The target is a protein from Candidatus Komeilibacteria annotated as a glutamyl-tRNA amidotransferase, possibly just one domain of it. The site is a mostly helical surface where charged side chains surround a few hydrophobic ones.

Target sequence: MQLIHRIEQDLLVSLKAREQERIGALRMLKNALKNFAIEKRTPMESLTDEQVVSIVRQEVKRRKESMFAFESGGRLDLVARERAELGILETYLPPALAADDLEAVIREVVAERKLSPPYQFGAVMGPVVKKIAGRADGTTVKAAVEAFIAKSA

The starting design, a 90-residue minibinder: GKKVGNYVIYVAKVKKKDKYLKRIEKIDEEIGDVAVARMMIPEKKVDNPDELFDDFKNAINVNEDEDIITKKEAKELLKEVVKEIKELIK

Folding the sequences together gives this model.
Amino acid sequence: MQLIHRIEQDLLVSLKAREQERIGALRMLKNALKNFAIEKRTPMESLTDEQVVSIVRQEVKRRKESMFAFESGGRLDLVARERAELGILETYLPPALAADDLEAVIREVVAERKLSPPYQFGAVMGPVVKKIAGRADGTTVKAAVEAFIAKSA
Amino acid sequence: GKKVGNYVIYVAKVKKKDKYLKRIEKIDEEIGDVAVARMMIPEKKVDNPDELFDDFKNAINVNEDEDIITKKEAKELLKEVVKEIKELIK
């Protein structure tokens, strides 16, 4: 079943079950998908899974920014609401990158950019971060790039 | 949060950015308060609400299955959001 249809079905189910946090998260996600579809001049039901995942990632990033803002303002009750909505959105994303997959991305970047040992950290790190698109945290990515460079010395 | 009709408005400053987060929930007696809109508002736009209205309407615009908010309600909510942000700037 295409991801766009799963999202629509999950919203209908959440409305019947009166699930407060799911209703809020999925309505706002559907609105974001609708706006994207209008911009691309395509029916919403024709969005590919890749397009839908891209929009979900944007919504996840925005929820993390919201949590930070509310936490800084001392509104832990709103942080909890944003976190619950974030968790619901994350169910539509593929799993986070495993360590072996992260190393594969690093090798792909090095090959694409025709880099040779000794590798410069910045020349590898920047493009890897862009390619990962948030599927691993920066500390994990840094450690993986450092290990990759060390293995090639 | 500030109640406006059937809605509750929450505003927070995004630290070290000249932006404000707005979250709007709709009050529902059976379900509870349901999130209907969230957007970042640049501080520079606070004094020019007409430019914000299109962004705000798109953020809360209704999908084809239901209307969440009317245009009149959206304008009233935006006015109160701008008021809340101006109080935070003080």
């Amino acid at each position: 079943m295409q991801l766009i249809h799963r999202i629509e079905q999950d919203l209908l189910v959440s409305l019947k079950a009166r699930e407060q946090e799911r209703i809020g998260a999925l309505r706002m996600l559907k609105n974001a998908l609708k706006n994207f579809a209008i911009e691309k001049r395509t029916p919403m039901e024709s969005l590919t899974d890749e397009q839908v995942v891209s929009i979900v990632r944007q919504e996840v990033k925005r929820r993390k920014e919201s949590m930070f803002a509310f936490e800084s303002g001392g509104r832990l009750d709103l942080v909890a609401r944003e976190r619950a909505e974030l968790g619901i959105l994350e169910t539509y994303l593929p799993p986070a990158l495993a360590a072996d997959d992260l190393e594969a991305v690093i090798r792909e970047v090095v090959a694409e950019r025709k880099l040779s040992p000794p590798y410069q950290f910045g020349a590898v790190m920047g493009p890897v971060v862009k390619k990962i698109a948030g599927r691993a945290d920066g500390t994990t990515v840094k450690a993986a790039v450092e290990a990759f460079i060390a293995k090639s010395a | 949060g500030k109640k406006v009709g059937n809605y509750v408005i929450y505003v927070a400053k995004v630290k070290k950015k000249d932006k404000y987060l707005k979250r709007i929930e709709k009050i529902d007696e059976e379900i509870g308060d349901v999130a209907v809109a969230r957007m970042m508002i640049p501080e520079k736009k606070v004094d020019n609400p007409d430019e914000l209205f299109d962004d705000f309407k798109n953020a809360i615009n209704v999908n084809e299955d239901e209307d969440i908010i009317t245009k009149k309600e959206a304008k009233e909510l935006l006015k109160e959001v701008v008021k809340e942000i101006k109080e935070l700037i003080k």

Nothing here is measured: structures and binding effects alike are computational predictions. Each trial makes substitutions in the best binder so far, called the reference, and is compared with it.

What comes of glutamine in place of Ala12 and valine in place of Ile68? The design ranks better and becomes the reference. Gln12, on a binder strand, lies against the target's Ala69 and Phe70 as alanine did, and the binder's Lys15 now reaches target Ser72. Position 68 makes no lasting contact, so the longer glutamine is the likelier contributor, though untested alone.

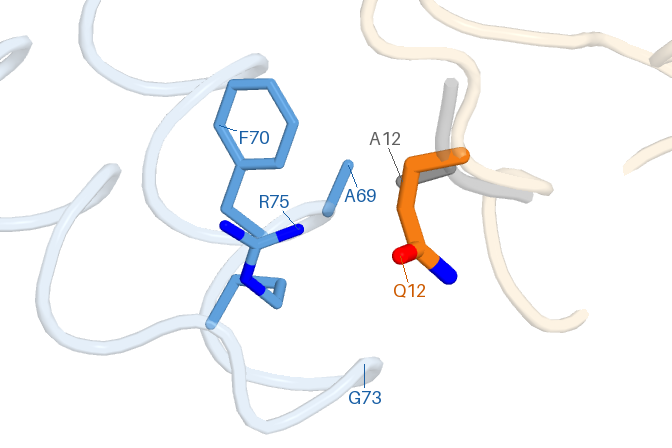
Glutamine in place of Ala12 by target Ala69 and Phe70, with the old side chain gray, the new orange and target residues blue. The close-ups each come from a single predicted structure, whose polar contacts are dashed; the text follows the consensus of the predictions, so the two can differ.

How about asparagine in place of Gln12, glutamine in place of Arg23 and proline in place of Ala59? The design ranks far worse, with no reliable binding pose. Neutral glutamine cannot reproduce Arg23's salt bridges to the target's Glu82 and Glu85, and proline may disturb the binder helix that hydrogen-bonds to target Asn31.

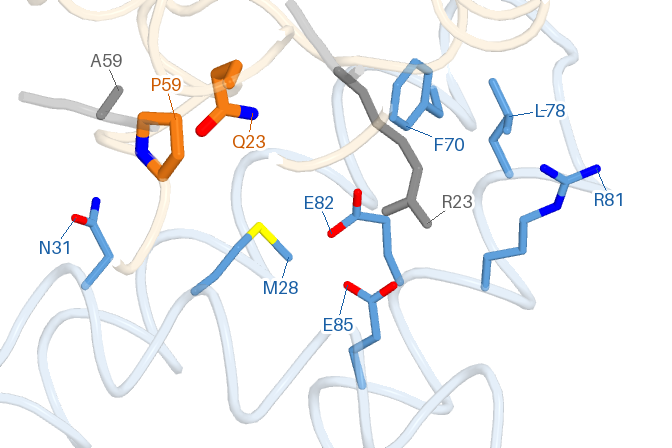
Glutamine in place of Arg23 and proline in place of Ala59, overlaid on the reference pose near target Asn31, Glu82 and Glu85.

And alanine in place of Glu25, leucine in place of Ala35 and valine in place of Ala37? These are predicted to be severely damaging, leaving the pose uncertain. Alanine gives up the salt bridge to target Arg81, while the larger side chains may crowd target Met28.

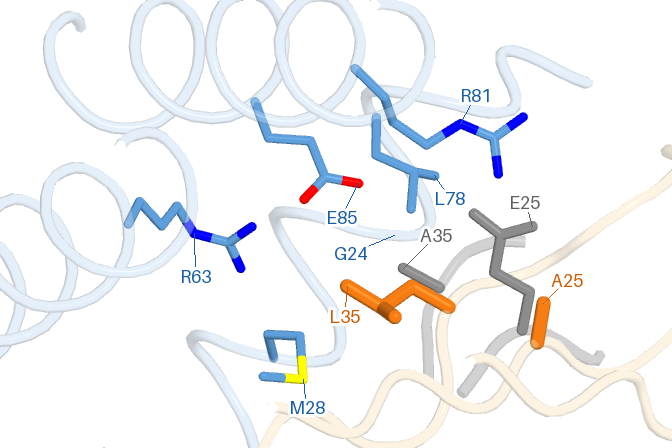
Leucine in place of Ala35 and alanine in place of Glu25, near target Met28 and Arg81.

What follows from methionine in place of Tyr10, glutamine in place of Leu21 and serine in place of Asp67? The design underperforms badly in silico and finds no convincing pose. In the reference, Tyr10 rests on the target's Arg75 and Leu78, and Leu21 covers its Ser66, Ala69 and Phe70. Polar glutamine may suit that largely hydrophobic patch poorly.

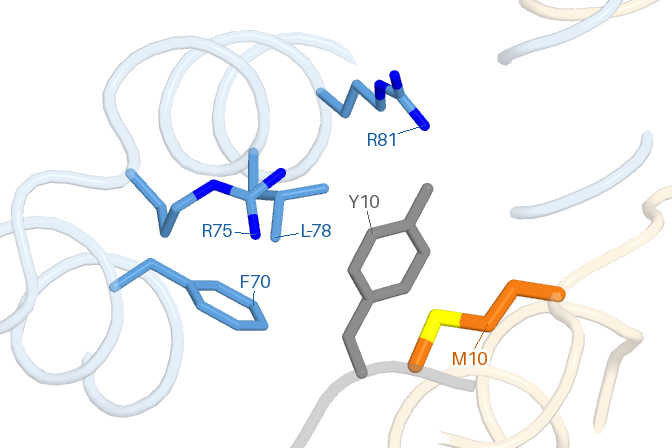
Methionine in place of Tyr10, overlaid on the reference pose near target Arg75 and Leu78.

What about tryptophan in place of Lys15, glutamate in place of Asp33 and aspartate in place of Ile60? The set is computed to be highly unfavorable, without a dependable pose. The old contacts, with the target's Ser72, Gln20 and Asn31 respectively, are modest and leave the cause unclear.

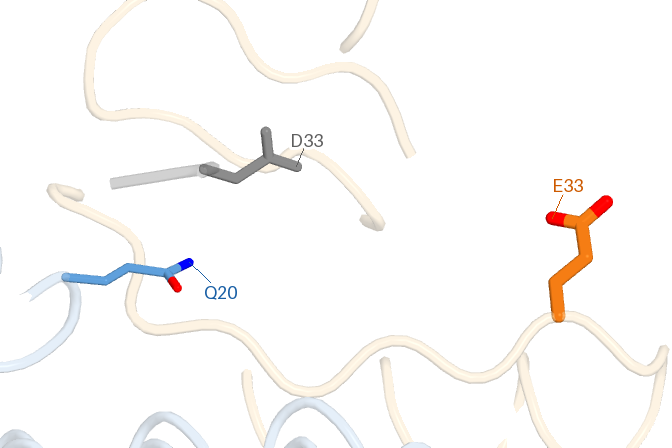
Glutamate in place of Asp33, overlaid on the reference pose by target Gln20.

How does the binder fare with glutamate in place of Asp33, methionine in place of Ala35 and lysine in place of Arg38? It ranks worse. Glu33 keeps the backbone hydrogen bond to target Gln20 and pairs with Arg81, while Met35 extends to the target's Gly24 and Glu85. Lys38, however, holds target Glu82 but loses Glu85 and Met28, perhaps for want of arginine's broad charged tip.

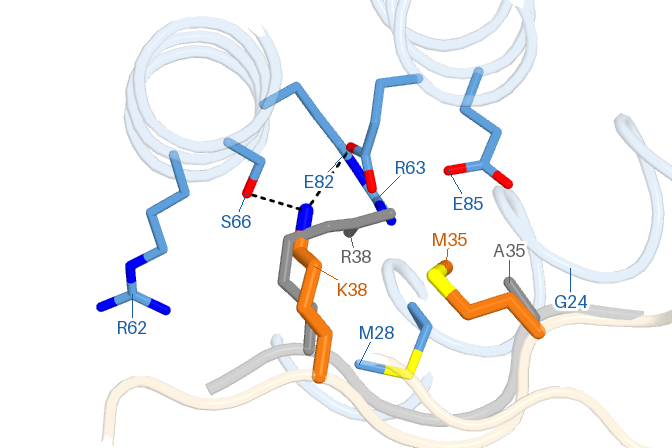
Lysine in place of Arg38 and methionine in place of Ala35, near target Met28, Glu82 and Glu85.

What happens with glutamate in place of Arg23 and asparagine in place of Arg38? The design ranks far worse, and its placement becomes uncertain. Both arginines paired with the target's Glu82 and Glu85. Removing them and adding a negative charge probably turns attraction into repulsion.

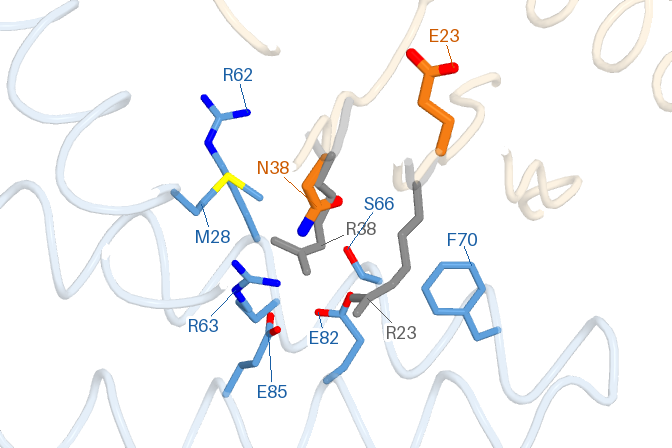
Asparagine in place of Arg38 and glutamate in place of Arg23, near target Glu82 and Glu85.

And with lysine in place of Ala35, tyrosine in place of Arg38 and threonine in place of Asn61? The design underperforms heavily in silico, with no trustworthy pose. Tyrosine cannot form Arg38's salt bridges, lysine may fit poorly against target Met28, and threonine alters a loop contact with target Asn31.

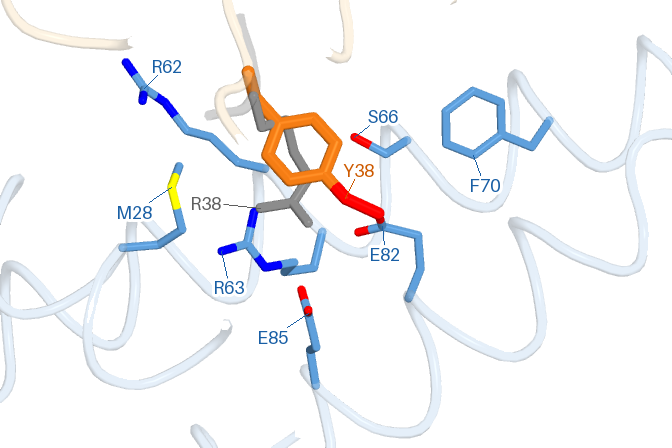
Tyrosine in place of Arg38, near target Met28, Arg63, Glu82 and Glu85.

What is the effect of tryptophan in place of Gln12, tyrosine in place of Glu30 and histidine in place of Ala59? The modelled interface deteriorates. Trp12 hydrogen-bonds to the backbone of target Ala69 and spreads onto Gly73 and Arg75, but neighboring binder residues lose their hold on the target's Ser72, Ala69 and Phe70. Also gone are position 30's salt bridge to target Arg18 and position 59's backbone hydrogen bond to target Asn31.

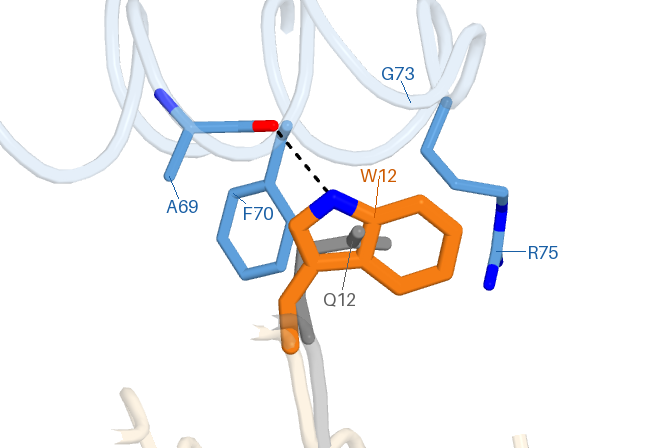
Tryptophan in place of Gln12, near target Ala69, Phe70, Gly73 and Arg75.

How about lysine in place of Glu25 and methionine in place of Ile31? The pair is predicted to be very damaging, and no clear pose emerges. Lysine would face the like charge of target Arg81, and flexible methionine may not match isoleucine's fit against the target's Arg18, Gln20 and Ile23.

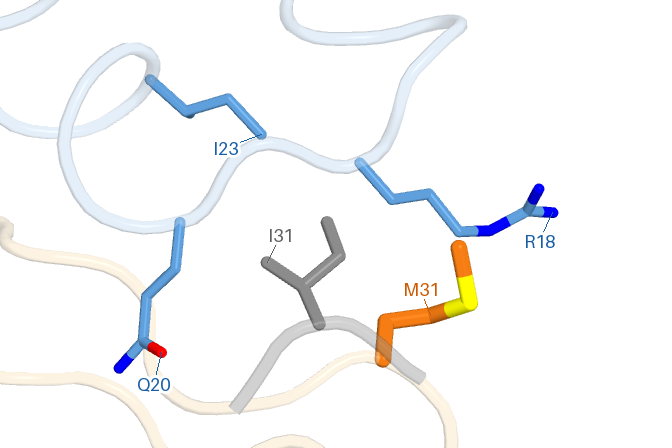
Methionine in place of Ile31, overlaid on the reference pose near target Arg18, Gln20 and Ile23.

What of methionine in place of Gln12 and proline in place of Ala35? The design ranks worse. Met12 trades the target's Ala69 for Gly73 and Arg75, and Pro35 leaves target Met28 for Gly24 and Glu85. Proline may distort its strand, which would fit the binder's Ile31 slipping off the target's Gln20 and Ile23.

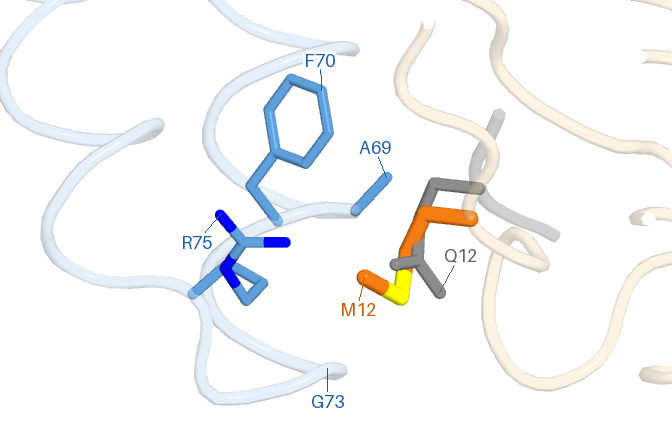
Methionine in place of Gln12, near target Ala69, Phe70, Gly73 and Arg75.

What comes of alanine in place of Lys22, glycine in place of Ala37 and phenylalanine in place of Met40? The design outperforms the reference by a wide margin in silico and replaces it. Phe40 lies against target Glu65 as methionine did, and the binder's Tyr10 gains a hydrogen bond to target Arg81. Position 22 stays off the interface, and position 37 only grazes target Met28. The rigid ring may pack better, but the contacts hardly explain so large a gain.

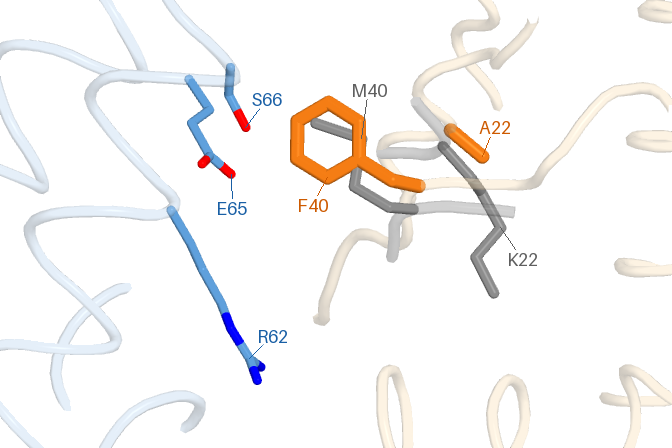
Phenylalanine in place of Met40 and alanine in place of Lys22, with target Arg62, Glu65 and Ser66.

What about lysine in place of Val14, valine in place of Ala35 and phenylalanine in place of Asp67? These are predicted to be tolerated, ranking about level, and the reference stays. Val35 keeps target Met28 and adds Gly24 and Glu85. In the binder's loops, Phe67 settles on target Arg27 and Lys14 merely brushes the surface. The added contact brings no net gain.

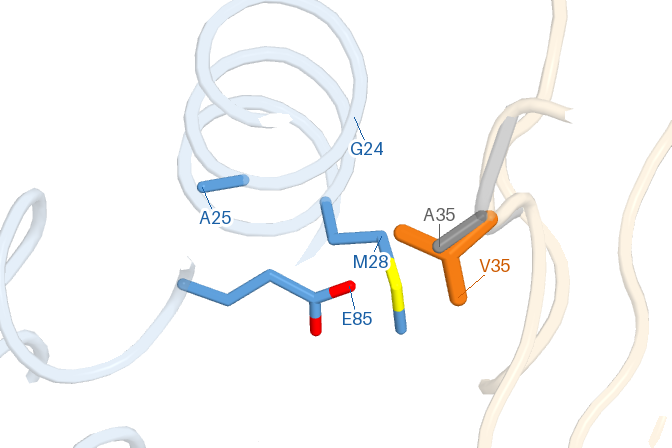
Valine in place of Ala35, near target Gly24, Met28 and Glu85.

And lysine in place of Arg23, leucine in place of Gly32 and lysine in place of Phe40? The modelled interface deteriorates sharply. Lys23 keeps the salt bridge to target Glu82 but loses Glu85 and sits near positive Arg81. Lys40 scarcely reaches target Glu65, despite their opposite charges. Leu32 meets target Gln20, while the binder's adjacent Glu30 and Ile31 lose target Arg18.

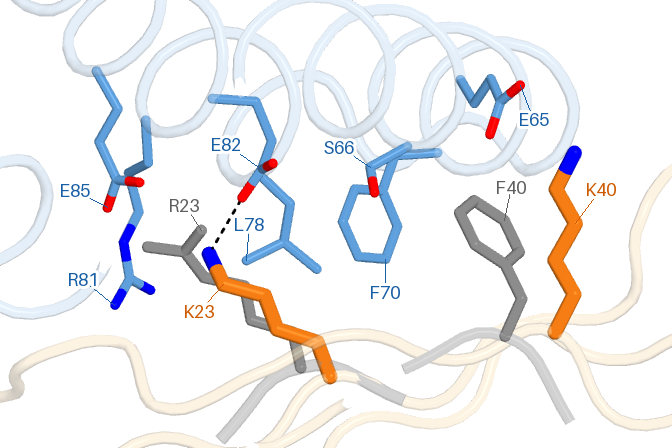
Lysine in place of Arg23 and of Phe40, near target Glu65, Arg81, Glu82 and Glu85.

What follows from methionine in place of Tyr10, phenylalanine in place of Leu21 and lysine in place of Arg38? The design ranks far worse. Met10 retains target Leu78 but cannot match tyrosine's hydrogen bond to Arg81, and both Phe21 and the binder's Gln12 lose target Ala69. Lys38 pairs with the target's Glu82 and Glu85 but drops the hydrogen bond to Ser66, suggesting that charge alone is insufficient.

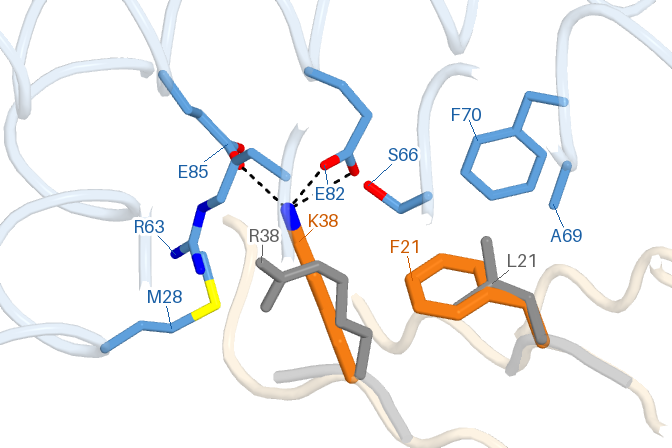
Lysine in place of Arg38 and phenylalanine in place of Leu21, near target Ser66, Phe70, Glu82 and Glu85.

How does the binder fare with glutamine in place of Tyr10, valine in place of Arg23 and tyrosine in place of Arg38? The combination is computed to be strongly unfavorable. Gln10 hydrogen-bonds to target Arg75 instead of Arg81, Val23 retains only target Phe70, and Tyr38 hydrogen-bonds to the target's Arg62, Arg63 and Glu82. These neutral contacts apparently cannot replace the salt bridges to Glu82 and Glu85.

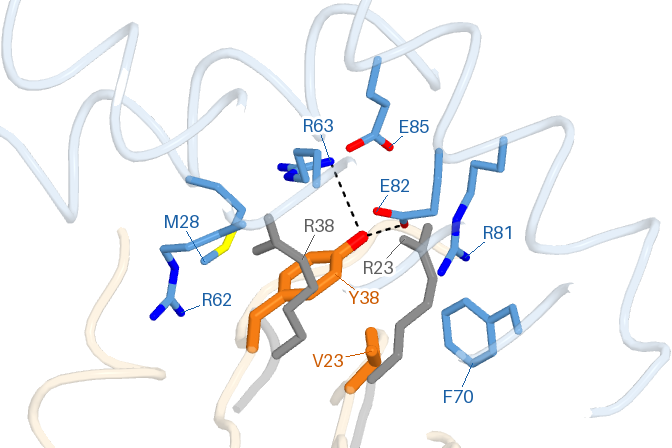
Tyrosine in place of Arg38 and valine in place of Arg23, near target Arg63, Phe70, Glu82 and Glu85.

What happens with tyrosine in place of Gln12, aspartate in place of Ala35 and phenylalanine in place of Glu64? The design ranks far worse. Tyr12 leaves the target's Ala69 for Arg75 and Leu78, and Phe64 meets target Arg27. Asp35 abandons target Met28 to pair with Arg63, possibly at the cost of repulsion from Glu85. The binder's Tyr10 and Asn58 also lose their hydrogen bonds to the target.

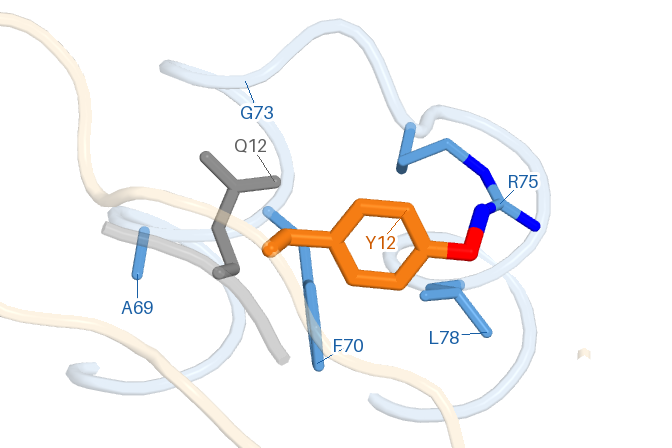
Tyrosine in place of Gln12, near target Ala69, Phe70, Arg75 and Leu78.

The best design overall comes from the twelfth trial and carries Gln12, Ala22, Gly37, Phe40 and Val68. It ranks far better than the start, with a confidently predicted interface.

Final sequence: GKKVGNYVIYVQKVKKKDKYLARIEKIDEEIGDVAVGRMFIPEKKVDNPDELFDDFKNAINVNEDEDVITKKEAKELLKEVVKEIKELIK

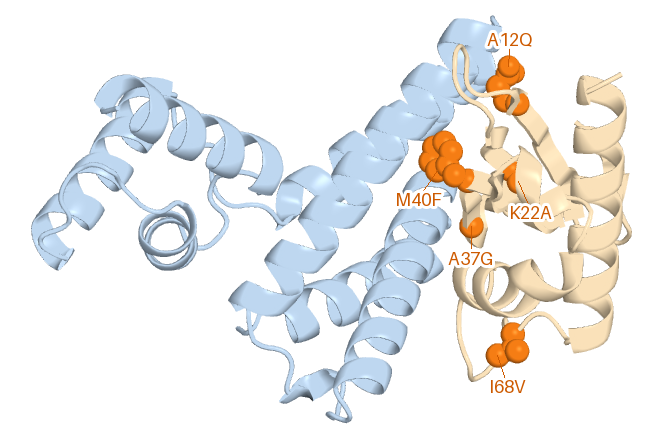
The final complex, target pale blue and binder pale orange, with side chains that differ from the start as orange spheres.

What does this target want from a binder? Since substitutions always came in groups, individual preferences are inferences. The predictions favor arginines at binder positions 23 and 38, facing the target's Glu82 and Glu85, and glutamates at 25 and 30, facing its Arg81 and Arg18. Around the target's Ala69, Phe70 and Leu78, they favor the binder's Tyr10, Gln12 and Leu21. Elsewhere they favor binder Ile31 against target Ile23, alanine or valine at 35 against Met28, and phenylalanine at 40 against Glu65, with the binder's Asp33, Asn58 and Asn61 anchored by backbone hydrogen bonds.

They disfavor designs that neutralize or reverse the paired charges, swap those arginines for lysine, put large aromatics at position 12, or put long, charged or proline residues at 35. Extra contacts appear to count for little when they displace existing ones.